# Mutations in a minibinder against a YgiT-type zinc finger protein

A phenylalanine on a strand of the target lay at the centre of the site, where the first and fourth helices of a 92-residue minibinder both reached it. The target was a YgiT-type zinc finger protein from an Anaerolineales bacterium. All structures and binding outcomes described here were computed, not measured.

Target sequence: MKDERDICPTCGSEMTDKIIDYSDWNDGHLLVVRDVPVRECQAGGHRFFSARVARALERLFELDRQRKLEPIETMEVPVVKLELVA

Starting binder: SQERRELLEFLDDVFANFVFLANQTARQDPSVSAGDAAALIRAMFRAVDNPYSERAMREAVALVRRLSKLETPARMMIGLVRRGRRVVRALQ

Predicted structure:
């Protein structure tokens, strides 16, 4: 009997433990969280957090919205506009 | 039993993922209202409560497709609840 945690329900491939950088938009800016443990499927890259990690991410994103989060570093991110050429 | 403890822990994991991602989706996507996020959360609770209801499943799937970040945790929640119910019945 396979554990539900071992098989990706979206693609059916095996999930493995990884440490990733998680990034997402938050209140109009990009927040990057380093060293996030996840389970990720091998074929599709689908990700799943433990409850502890998910709750820690929610707290970090809330602290960031309150301007109480002190970053350990910043990144330069190029911002461009899509230009459609006829 | 250890199997039941593992299922309950996994349900907690799936629920926490769903809440986090649903809230992030609602905050950052102007096409997704607070009402849409609440409707998705309610649809997922209905599907978890009765994972064999065709109506509840269709509602959950339709909303998940609009909010693709939630597809994996939503499918895990539904699958786990269905598997958990089969295990409980087999133990009776």
């Amino acid at each position: 009997m396979k554990d539900e945690r071992d098989i990706c329900p979206t693609c059916g491939s095996e999930m493995t433990d990884k440490i990733i950088d998680y990034s997402d938009w938050n209140d109009g800016h990009l927040l990057v969280v380093r060293d996030v443990p996840v389970r990720e499927c091998q074929a599709g890259g689908h990700r799943f957090f433990s409850a502890r990690v998910a709750r820690a991410l929610e707290r970090l994103f809330e602290l960031d919205r309150q301007r109480k989060l002190e970053p350990i570093e910043t990144m330069e991110v190029p911002v461009v506009k899509l230009e459609l050429v006829a | 039993s250890q199997e039941r403890r593992e299922l309950l822990e996994f349900l907690d994991d799936v629920f926490a993922n769903f809440v986090f991602l649903a809230n992030q989706t609602a905050r950052q996507d102007p096409s997704v209202s607070a009402g849409d996020a609440a409707a998705l959360i309610r649809a997922m609770f209905r599907a978890v409560d009765n994972p064999y209801s065709e109506r509840a499943m269709r509602e959950a799937v339709a909303l998940v497709r609009r909010l693709s970040k939630l597809e994996t945790p939503a499918r895990m929640m539904i699958g786990l609840v269905r598997r958990g119910r089969r295990v409980v019945r087999a133990l009776q």

Each candidate was built on and compared with the baseline, the best design up to that point.

## Leucine 80 to lysine

Binder Leu80, on helix 4, only grazed target Glu4. With lysine there, the target was predicted to be held more weakly. The candidate could not be placed reliably, so contacts did not explain the loss.

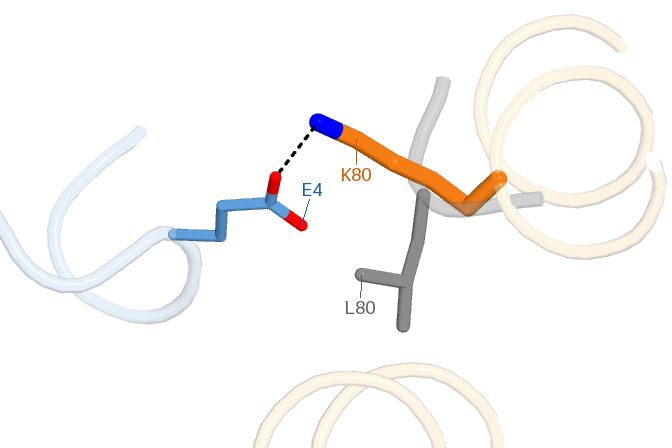
Leucine 80 to lysine, with the old side chain gray, the new one orange and target Glu4 blue. Here and below, any dashes link polar atoms that lie close in one sampled model; the text goes by what most predictions agree on, which may be fewer bonds.

## Alanine 16 to isoleucine, asparagine 17 to tryptophan, phenylalanine 20 to tyrosine, methionine 76 to isoleucine

Binder Ala16 touched target Ala51 and Arg55, while Asn17 lay against target Phe48 and Phe49 and hydrogen-bonded to the latter's backbone. Binder Phe20 sat among target Tyr22, Leu57, Glu58 and Phe61, and Met76 met target Pro9, Met15 and Phe48. Predicted binding deteriorated with these mutations. No dependable pose emerged. The larger helix 1 side chains may have crowded the interface, but no mutation could be singled out.

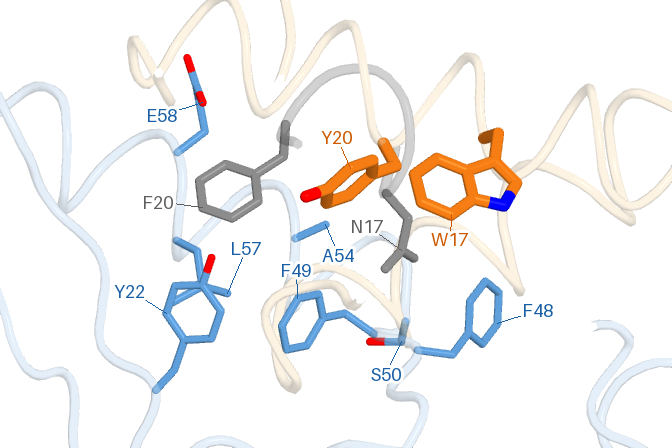
Phenylalanine 20 to tyrosine and asparagine 17 to tryptophan, overlaid on the baseline pose near target Tyr22, Phe48 and Phe49.

## Alanine 90 to arginine

Binder Ala90, near the end of helix 4, had no lasting target contact. The arginine mutant was classified as roughly neutral in predicted affinity and was not kept. Its position on the target was uncertain.

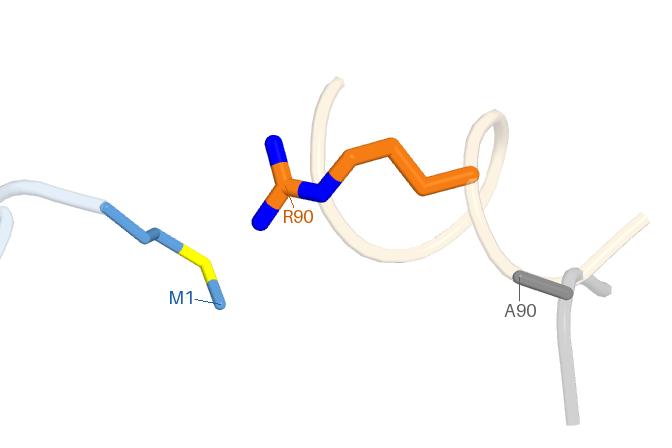
Alanine 90 to arginine, overlaid on the baseline pose near target Met1.

## Asparagine 17 to aspartate

Binder Asn17 touched target Phe48 and bonded to the target's Phe49 backbone. Carrying aspartate, the binder was impaired in predicted binding. The pose was unresolved, but the similar size of these side chains pointed to chemistry: aspartate adds a charge and cannot donate a hydrogen bond as the amide can.

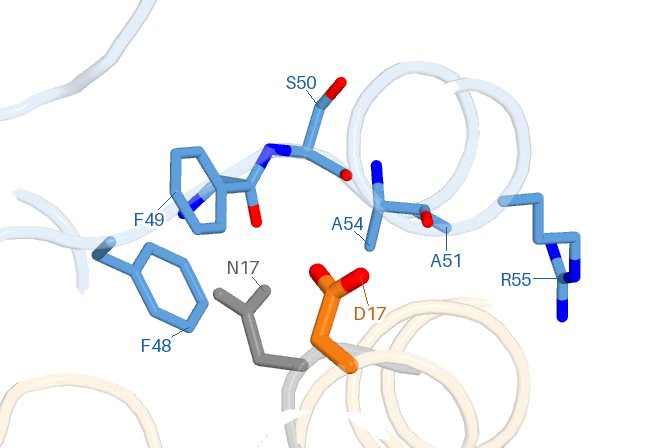
Asparagine 17 to aspartate, overlaid on the baseline pose beside target Phe48 and Phe49.

## Arginine 83 to glutamine

Binder Arg83, on helix 4, lay against target Glu4 in a salt bridge. With glutamine, the modelled complex seemed far more tightly bound, and this candidate became the baseline.

Gln83 rested on target Pro9 instead. On binder helix 1, Asn23 now touched target Glu58, Gln24 hydrogen-bonded to target Tyr22, and Arg27 gained a salt bridge to target Asp24. Binder Val14 left target Phe48, and Gln24 left target Trp25 and Phe61. The shorter, neutral side chain may have let both helices settle more favorably.

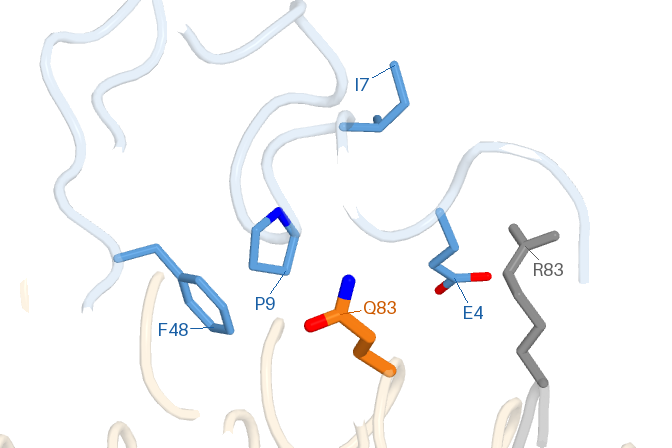
Arginine 83 to glutamine near target Glu4 and Pro9, with the old binder overlaid on the new pose.

## Glutamate 6 to aspartate, asparagine 17 to valine, arginine 27 to glutamate, glutamine 83 to leucine

Salt bridges joined binder Glu6 to target Arg5, and binder Arg27 to target Asp24 and Glu58. Binder Asn17 held the target's Phe49 backbone, and Gln83 touched target Pro9. This variant was predicted to bind far worse. It had no reliable pose. Placing glutamate among target acids and removing the Asn17 amide were both plausible causes.

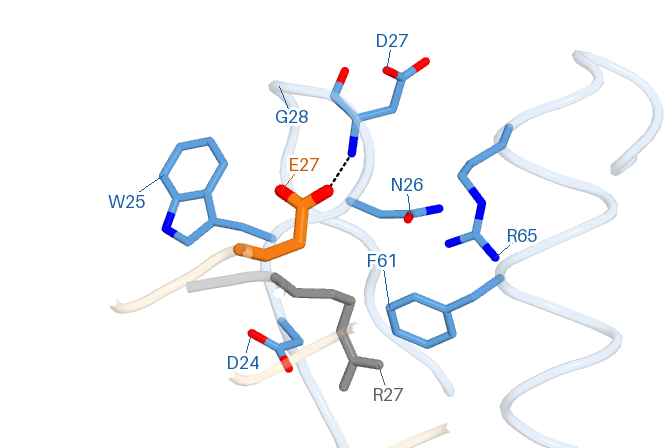
Arginine 27 to glutamate near target Asp24, Asp27 and Phe61.

## Alanine 16 to aspartate, asparagine 17 to phenylalanine, arginine 27 to phenylalanine, glutamine 83 to isoleucine

Binder Ala16 and Gln83 touched target Ala51 and Pro9, respectively, while binder Asn17 and Arg27 made the polar contacts just described. Were these mutations adopted, the target would be expected to be held far more weakly. The placement was unclear, though phenylalanine could have supplied neither the hydrogen bond nor the salt bridges, which probably contributed.

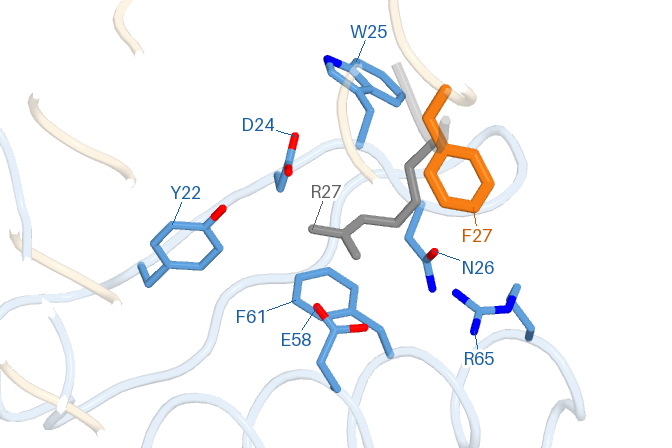
Arginine 27 to phenylalanine, overlaid on the baseline pose near target Asp24, Glu58 and Phe61.

## Arginine 27 to asparagine

Binder Arg27 bridged target Asp24 and Glu58 and leaned on target Phe61. With this mutation alone, predicted binding deteriorated sharply. Asn27 hydrogen-bonded to target Asn26 and touched target Arg65, binder Gln24 changed partners, and binder Asn23 left target Glu58. A short neutral amide apparently could not replace a long cation reaching both acids.

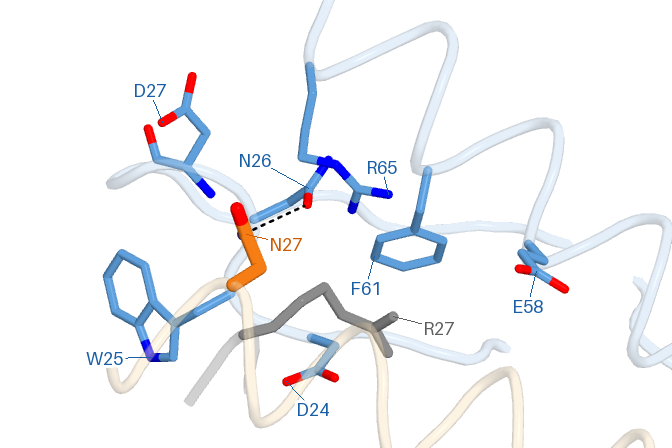
Arginine 27 to asparagine among target Asp24, Asn26, Glu58 and Arg65.

## Aspartate 13 to alanine

Binder Asp13, on helix 1, touched target Ser50 and hydrogen-bonded to the target's Ala51 backbone. The alanine mutant was computed to be strongly affinity-reducing. No trustworthy pose remained. A methyl group cannot accept a hydrogen bond, so an anchor on this target loop was probably lost.

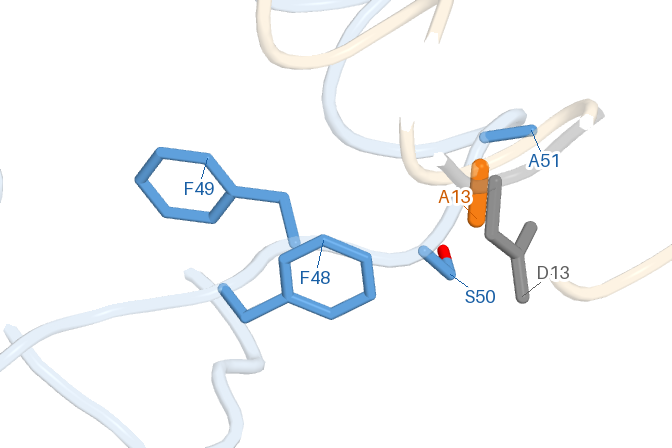
Aspartate 13 to alanine beside target Ser50 and Ala51.

## Alanine 90 to arginine, alongside Gln83

Binder Ala90 now brushed target Met1. Carrying arginine, the binder was essentially unchanged in predicted binding, and the baseline stayed. Arg90 formed a salt bridge with target Glu4, and binder Val14 regained target Phe48. A charge pair at the rim may have added little because water competes for both partners.

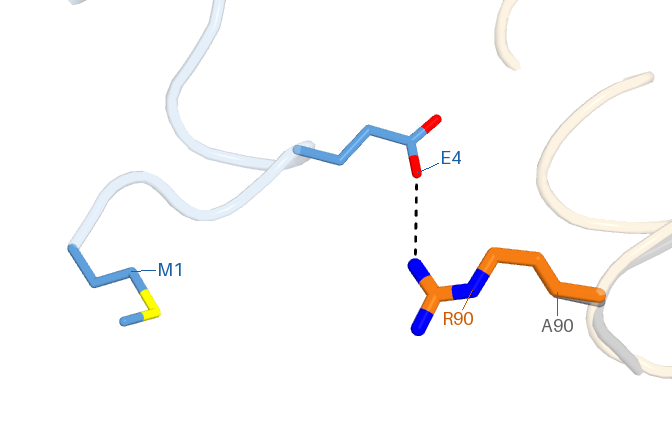
Alanine 90 to arginine near target Met1 and Glu4.

## Arginine 65 to asparagine

The binder's own Arg65, on helix 3, made no consistent target contact. With asparagine, the modelled complex seemed about as tightly bound, and the mutation was dropped. Asn65 also stayed clear of the target. New contacts from binder Leu80 to target Pro9 and from Gln83 to the target's Glu4 backbone brought no evident benefit.

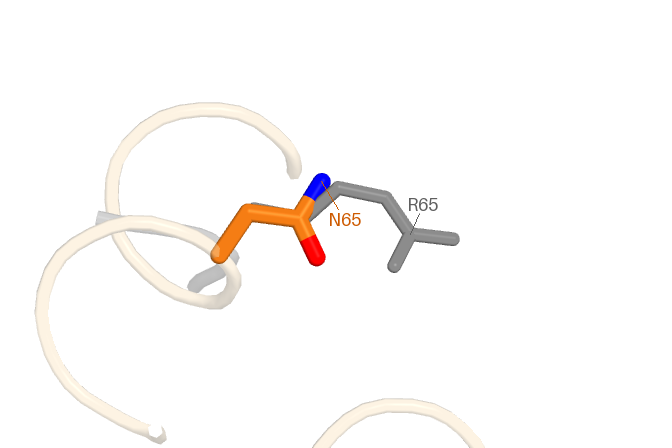
Arginine 65 to asparagine, with no target residue near enough to draw.

## Glutamine 24 to aspartate

Binder Gln24, on helix 1, hydrogen-bonded to target Tyr22. The aspartate variant was predicted to bind far worse. That bond disappeared, and the new carboxylate sat close to the target's Asp24, making charge repulsion a likely cause.

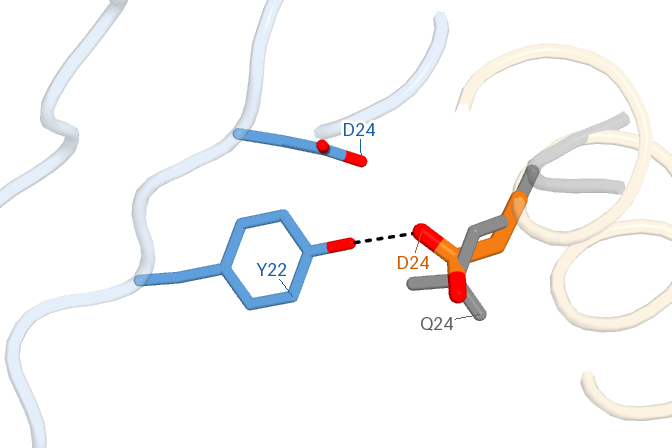
Glutamine 24 to aspartate beside target Tyr22 and Asp24.

## Glycine 79 to alanine

Binder Gly79, on helix 4, made only glancing contact with target Pro9. With alanine adopted, the target was expected to be held far more weakly. The pose was indeterminate, but the helix may have passed too near the target loop to accommodate even a methyl group.

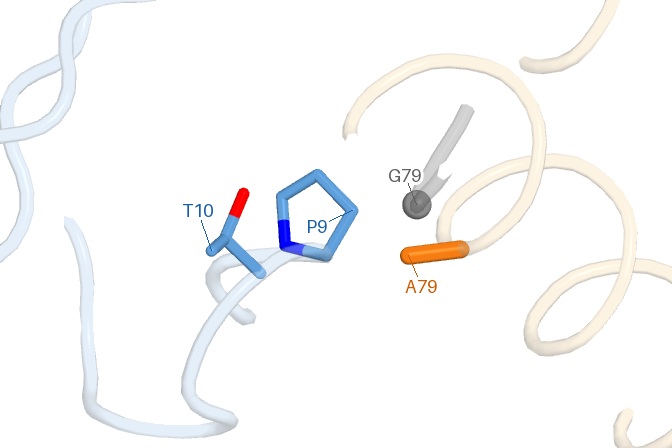
Glycine 79 to alanine beside target Pro9 and Thr10.

## Proline 73 to valine

Binder Pro73, early in helix 4, had no stable partner on the target. Predicted binding held steady with valine, which was not retained. Val73 likewise lay off the interface, probably explaining the tolerance, although binder Gln28 came to rest against target Asp24.

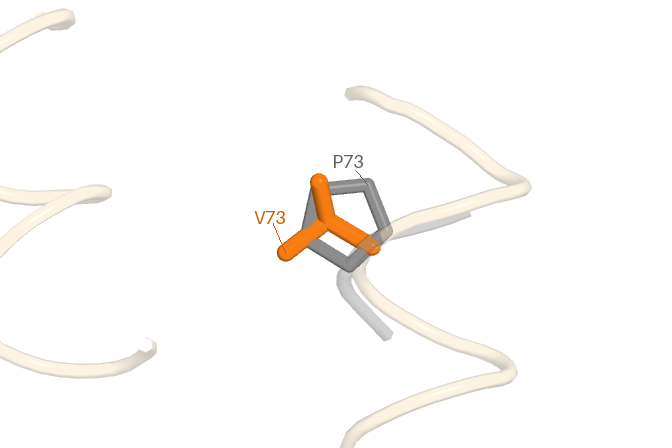
Proline 73 to valine, with no target residue within drawing range.

## Serine 1 to asparagine, phenylalanine 10 to leucine, glutamine 28 to arginine, alanine 90 to arginine

Binder Ser1 had no persistent contact, Phe10 lay against target Glu4 and Arg5, Gln28 hydrogen-bonded to target Asp24, and Ala90 skimmed target Met1. The combination was predicted to be affinity-enhancing and became the baseline.

Leu10 kept the old partners and added target Met1, while Arg28 formed a salt bridge with target Asp24. Asn1 stayed free, and Arg90 scarcely reached target Met1. Binder Arg27 gave up target Asp24, and binder Gln24 exchanged target Tyr22 for Trp25 and Phe61. Leu10 and Arg28 were plausible contributors, but neither was tested alone.

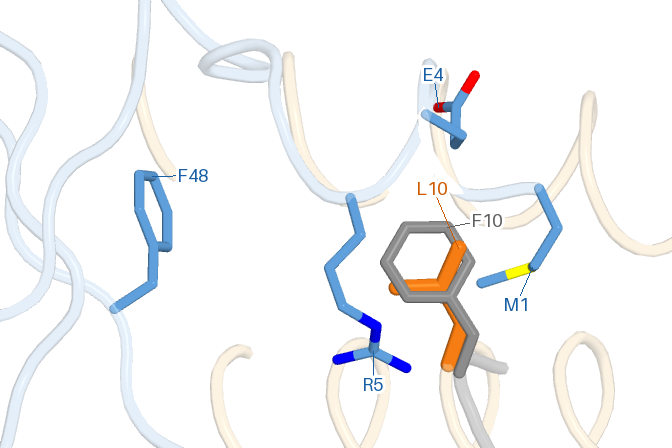
Phenylalanine 10 to leucine near target Met1, Glu4 and Arg5.

## Valine 19 to tyrosine

Binder Val19, on helix 1, lightly touched target Glu58. Carrying tyrosine, the binder was about level with the baseline in predicted binding and did not replace it. The ring lay against target Glu58, suggesting that extra bulk on this charged residue offered little.

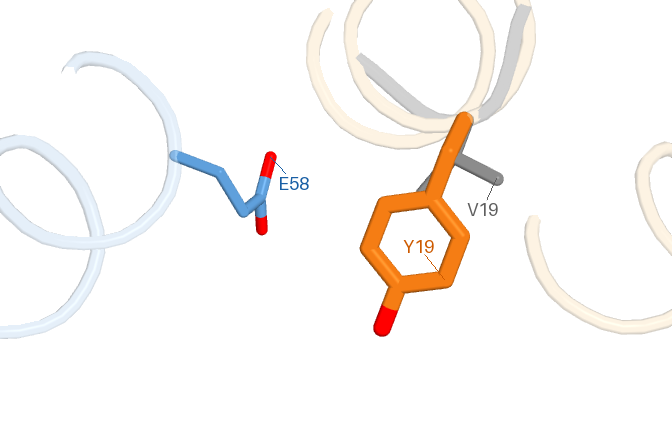
Valine 19 to tyrosine beside target Glu58.

## Arginine 90 to alanine

Binder Arg90 had marginal contact with target Met1. With alanine restored, the modelled complex seemed just as tightly bound, and the baseline kept arginine. Ala90 made no regular contact, and the result implied that Arg90 had contributed little to the earlier gain.

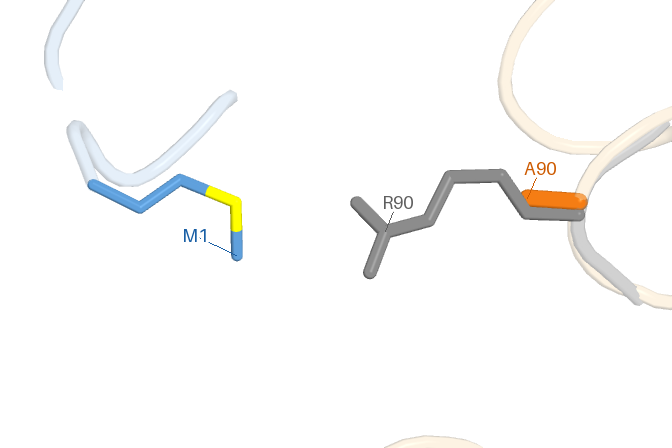
Arginine 90 to alanine near target Met1.

## Glutamate 6 to methionine, arginine 27 to alanine, arginine 75 to glutamate, glutamine 83 to asparagine

Binder Glu6 touched target Met1, Arg75 touched target Thr10, and Gln83 engaged target Glu4 and Pro9. Binder Arg27 paired with target Glu58 and contacted target Asn26, Asp27 and Phe61. The variant was computed to bind far worse. Met6 reached target Asp3, but binder Ala27, Glu75 and Asn83 kept only faint contacts. The loss was consistent with the earlier sensitivity at position 27, though the other mutations may have shared in it.

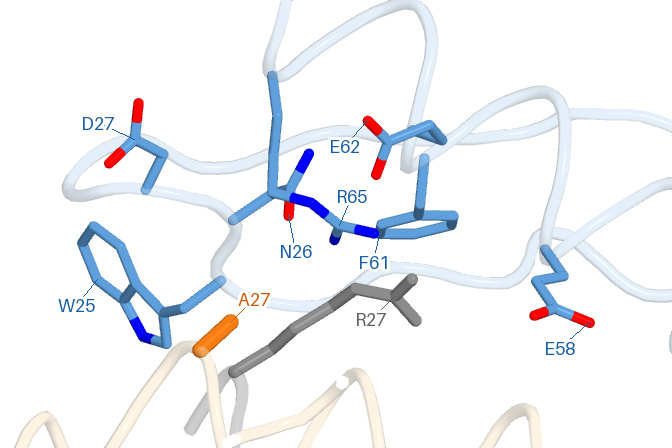
Arginine 27 to alanine near target Asn26, Asp27, Glu58 and Phe61.

## Leucine 7 to phenylalanine, aspartate 12 to glutamate, aspartate 13 to tyrosine, leucine 80 to methionine

Binder Leu7 touched target Met1, and Leu80 touched target Phe48. Binder Asp12 paired with target Arg55, while Asp13 paired with target Arg5 and bonded to the target's Ala51 backbone. Were these mutations adopted, the predicted hold on the target would be far weaker. No credible pose was found. Losing Asp13 might have sufficed, as it did with alanine, but the effects were not separated.

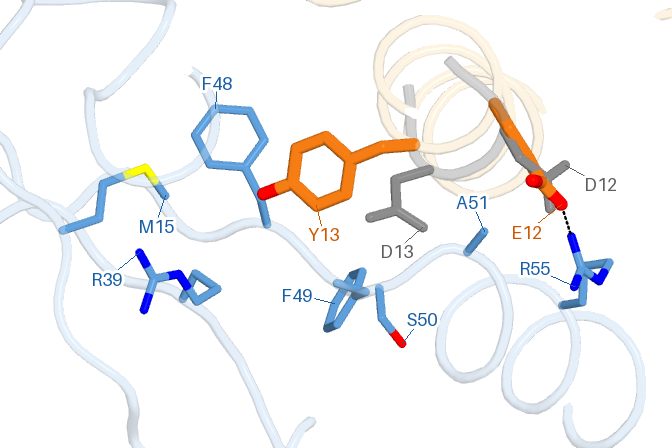
Aspartate 13 to tyrosine and aspartate 12 to glutamate near target Ser50, Ala51 and Arg55.

## The final design and the target's preferences

The best design carried arginine 83 to glutamine, serine 1 to asparagine, phenylalanine 10 to leucine, glutamine 28 to arginine and alanine 90 to arginine. It was predicted to bind far better than the starting binder, with a confidently modelled interface.

Final binder: NQERRELLELLDDVFANFVFLANQTARRDPSVSAGDAAALIRAMFRAVDNPYSERAMREAVALVRRLSKLETPARMMIGLVRQGRRVVRRLQ

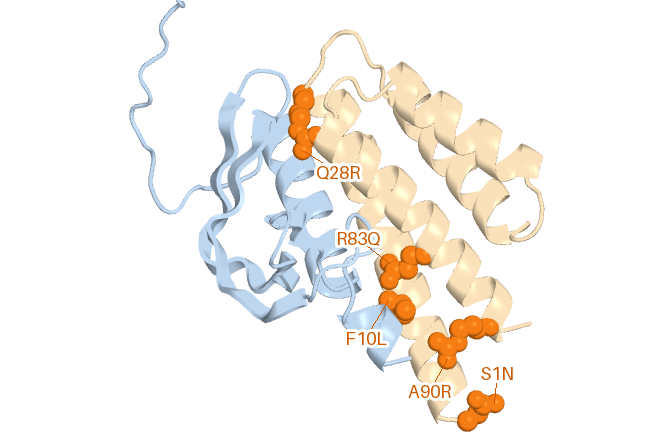
The final complex, with the target pale blue, the binder pale orange and side chains that differ from the start as orange spheres.

The predictions favored a helix 1 that bonded to the target backbone through Asp13 and Asn17, with aromatic Phe20 set among target Tyr22, Phe49, Leu57 and Phe61. Facing target Asp24 and Glu58, they favored neutral Gln24 and long, positive Arg27 on the binder. Binder Arg28 and Leu10 were supported only as part of a group. On helix 4, the clearest gain came from glutamine at position 83, beside target Pro9, while the binder's nonpolar Met76 and Leu80 covered target Phe48.

The predictions argued against acids at binder positions 17 and 24, removal of Asp13 or Arg27, even a methyl group at 79, and lysine at 80. The mutations tried at binder positions 19, 65, 73 and 90 made little difference.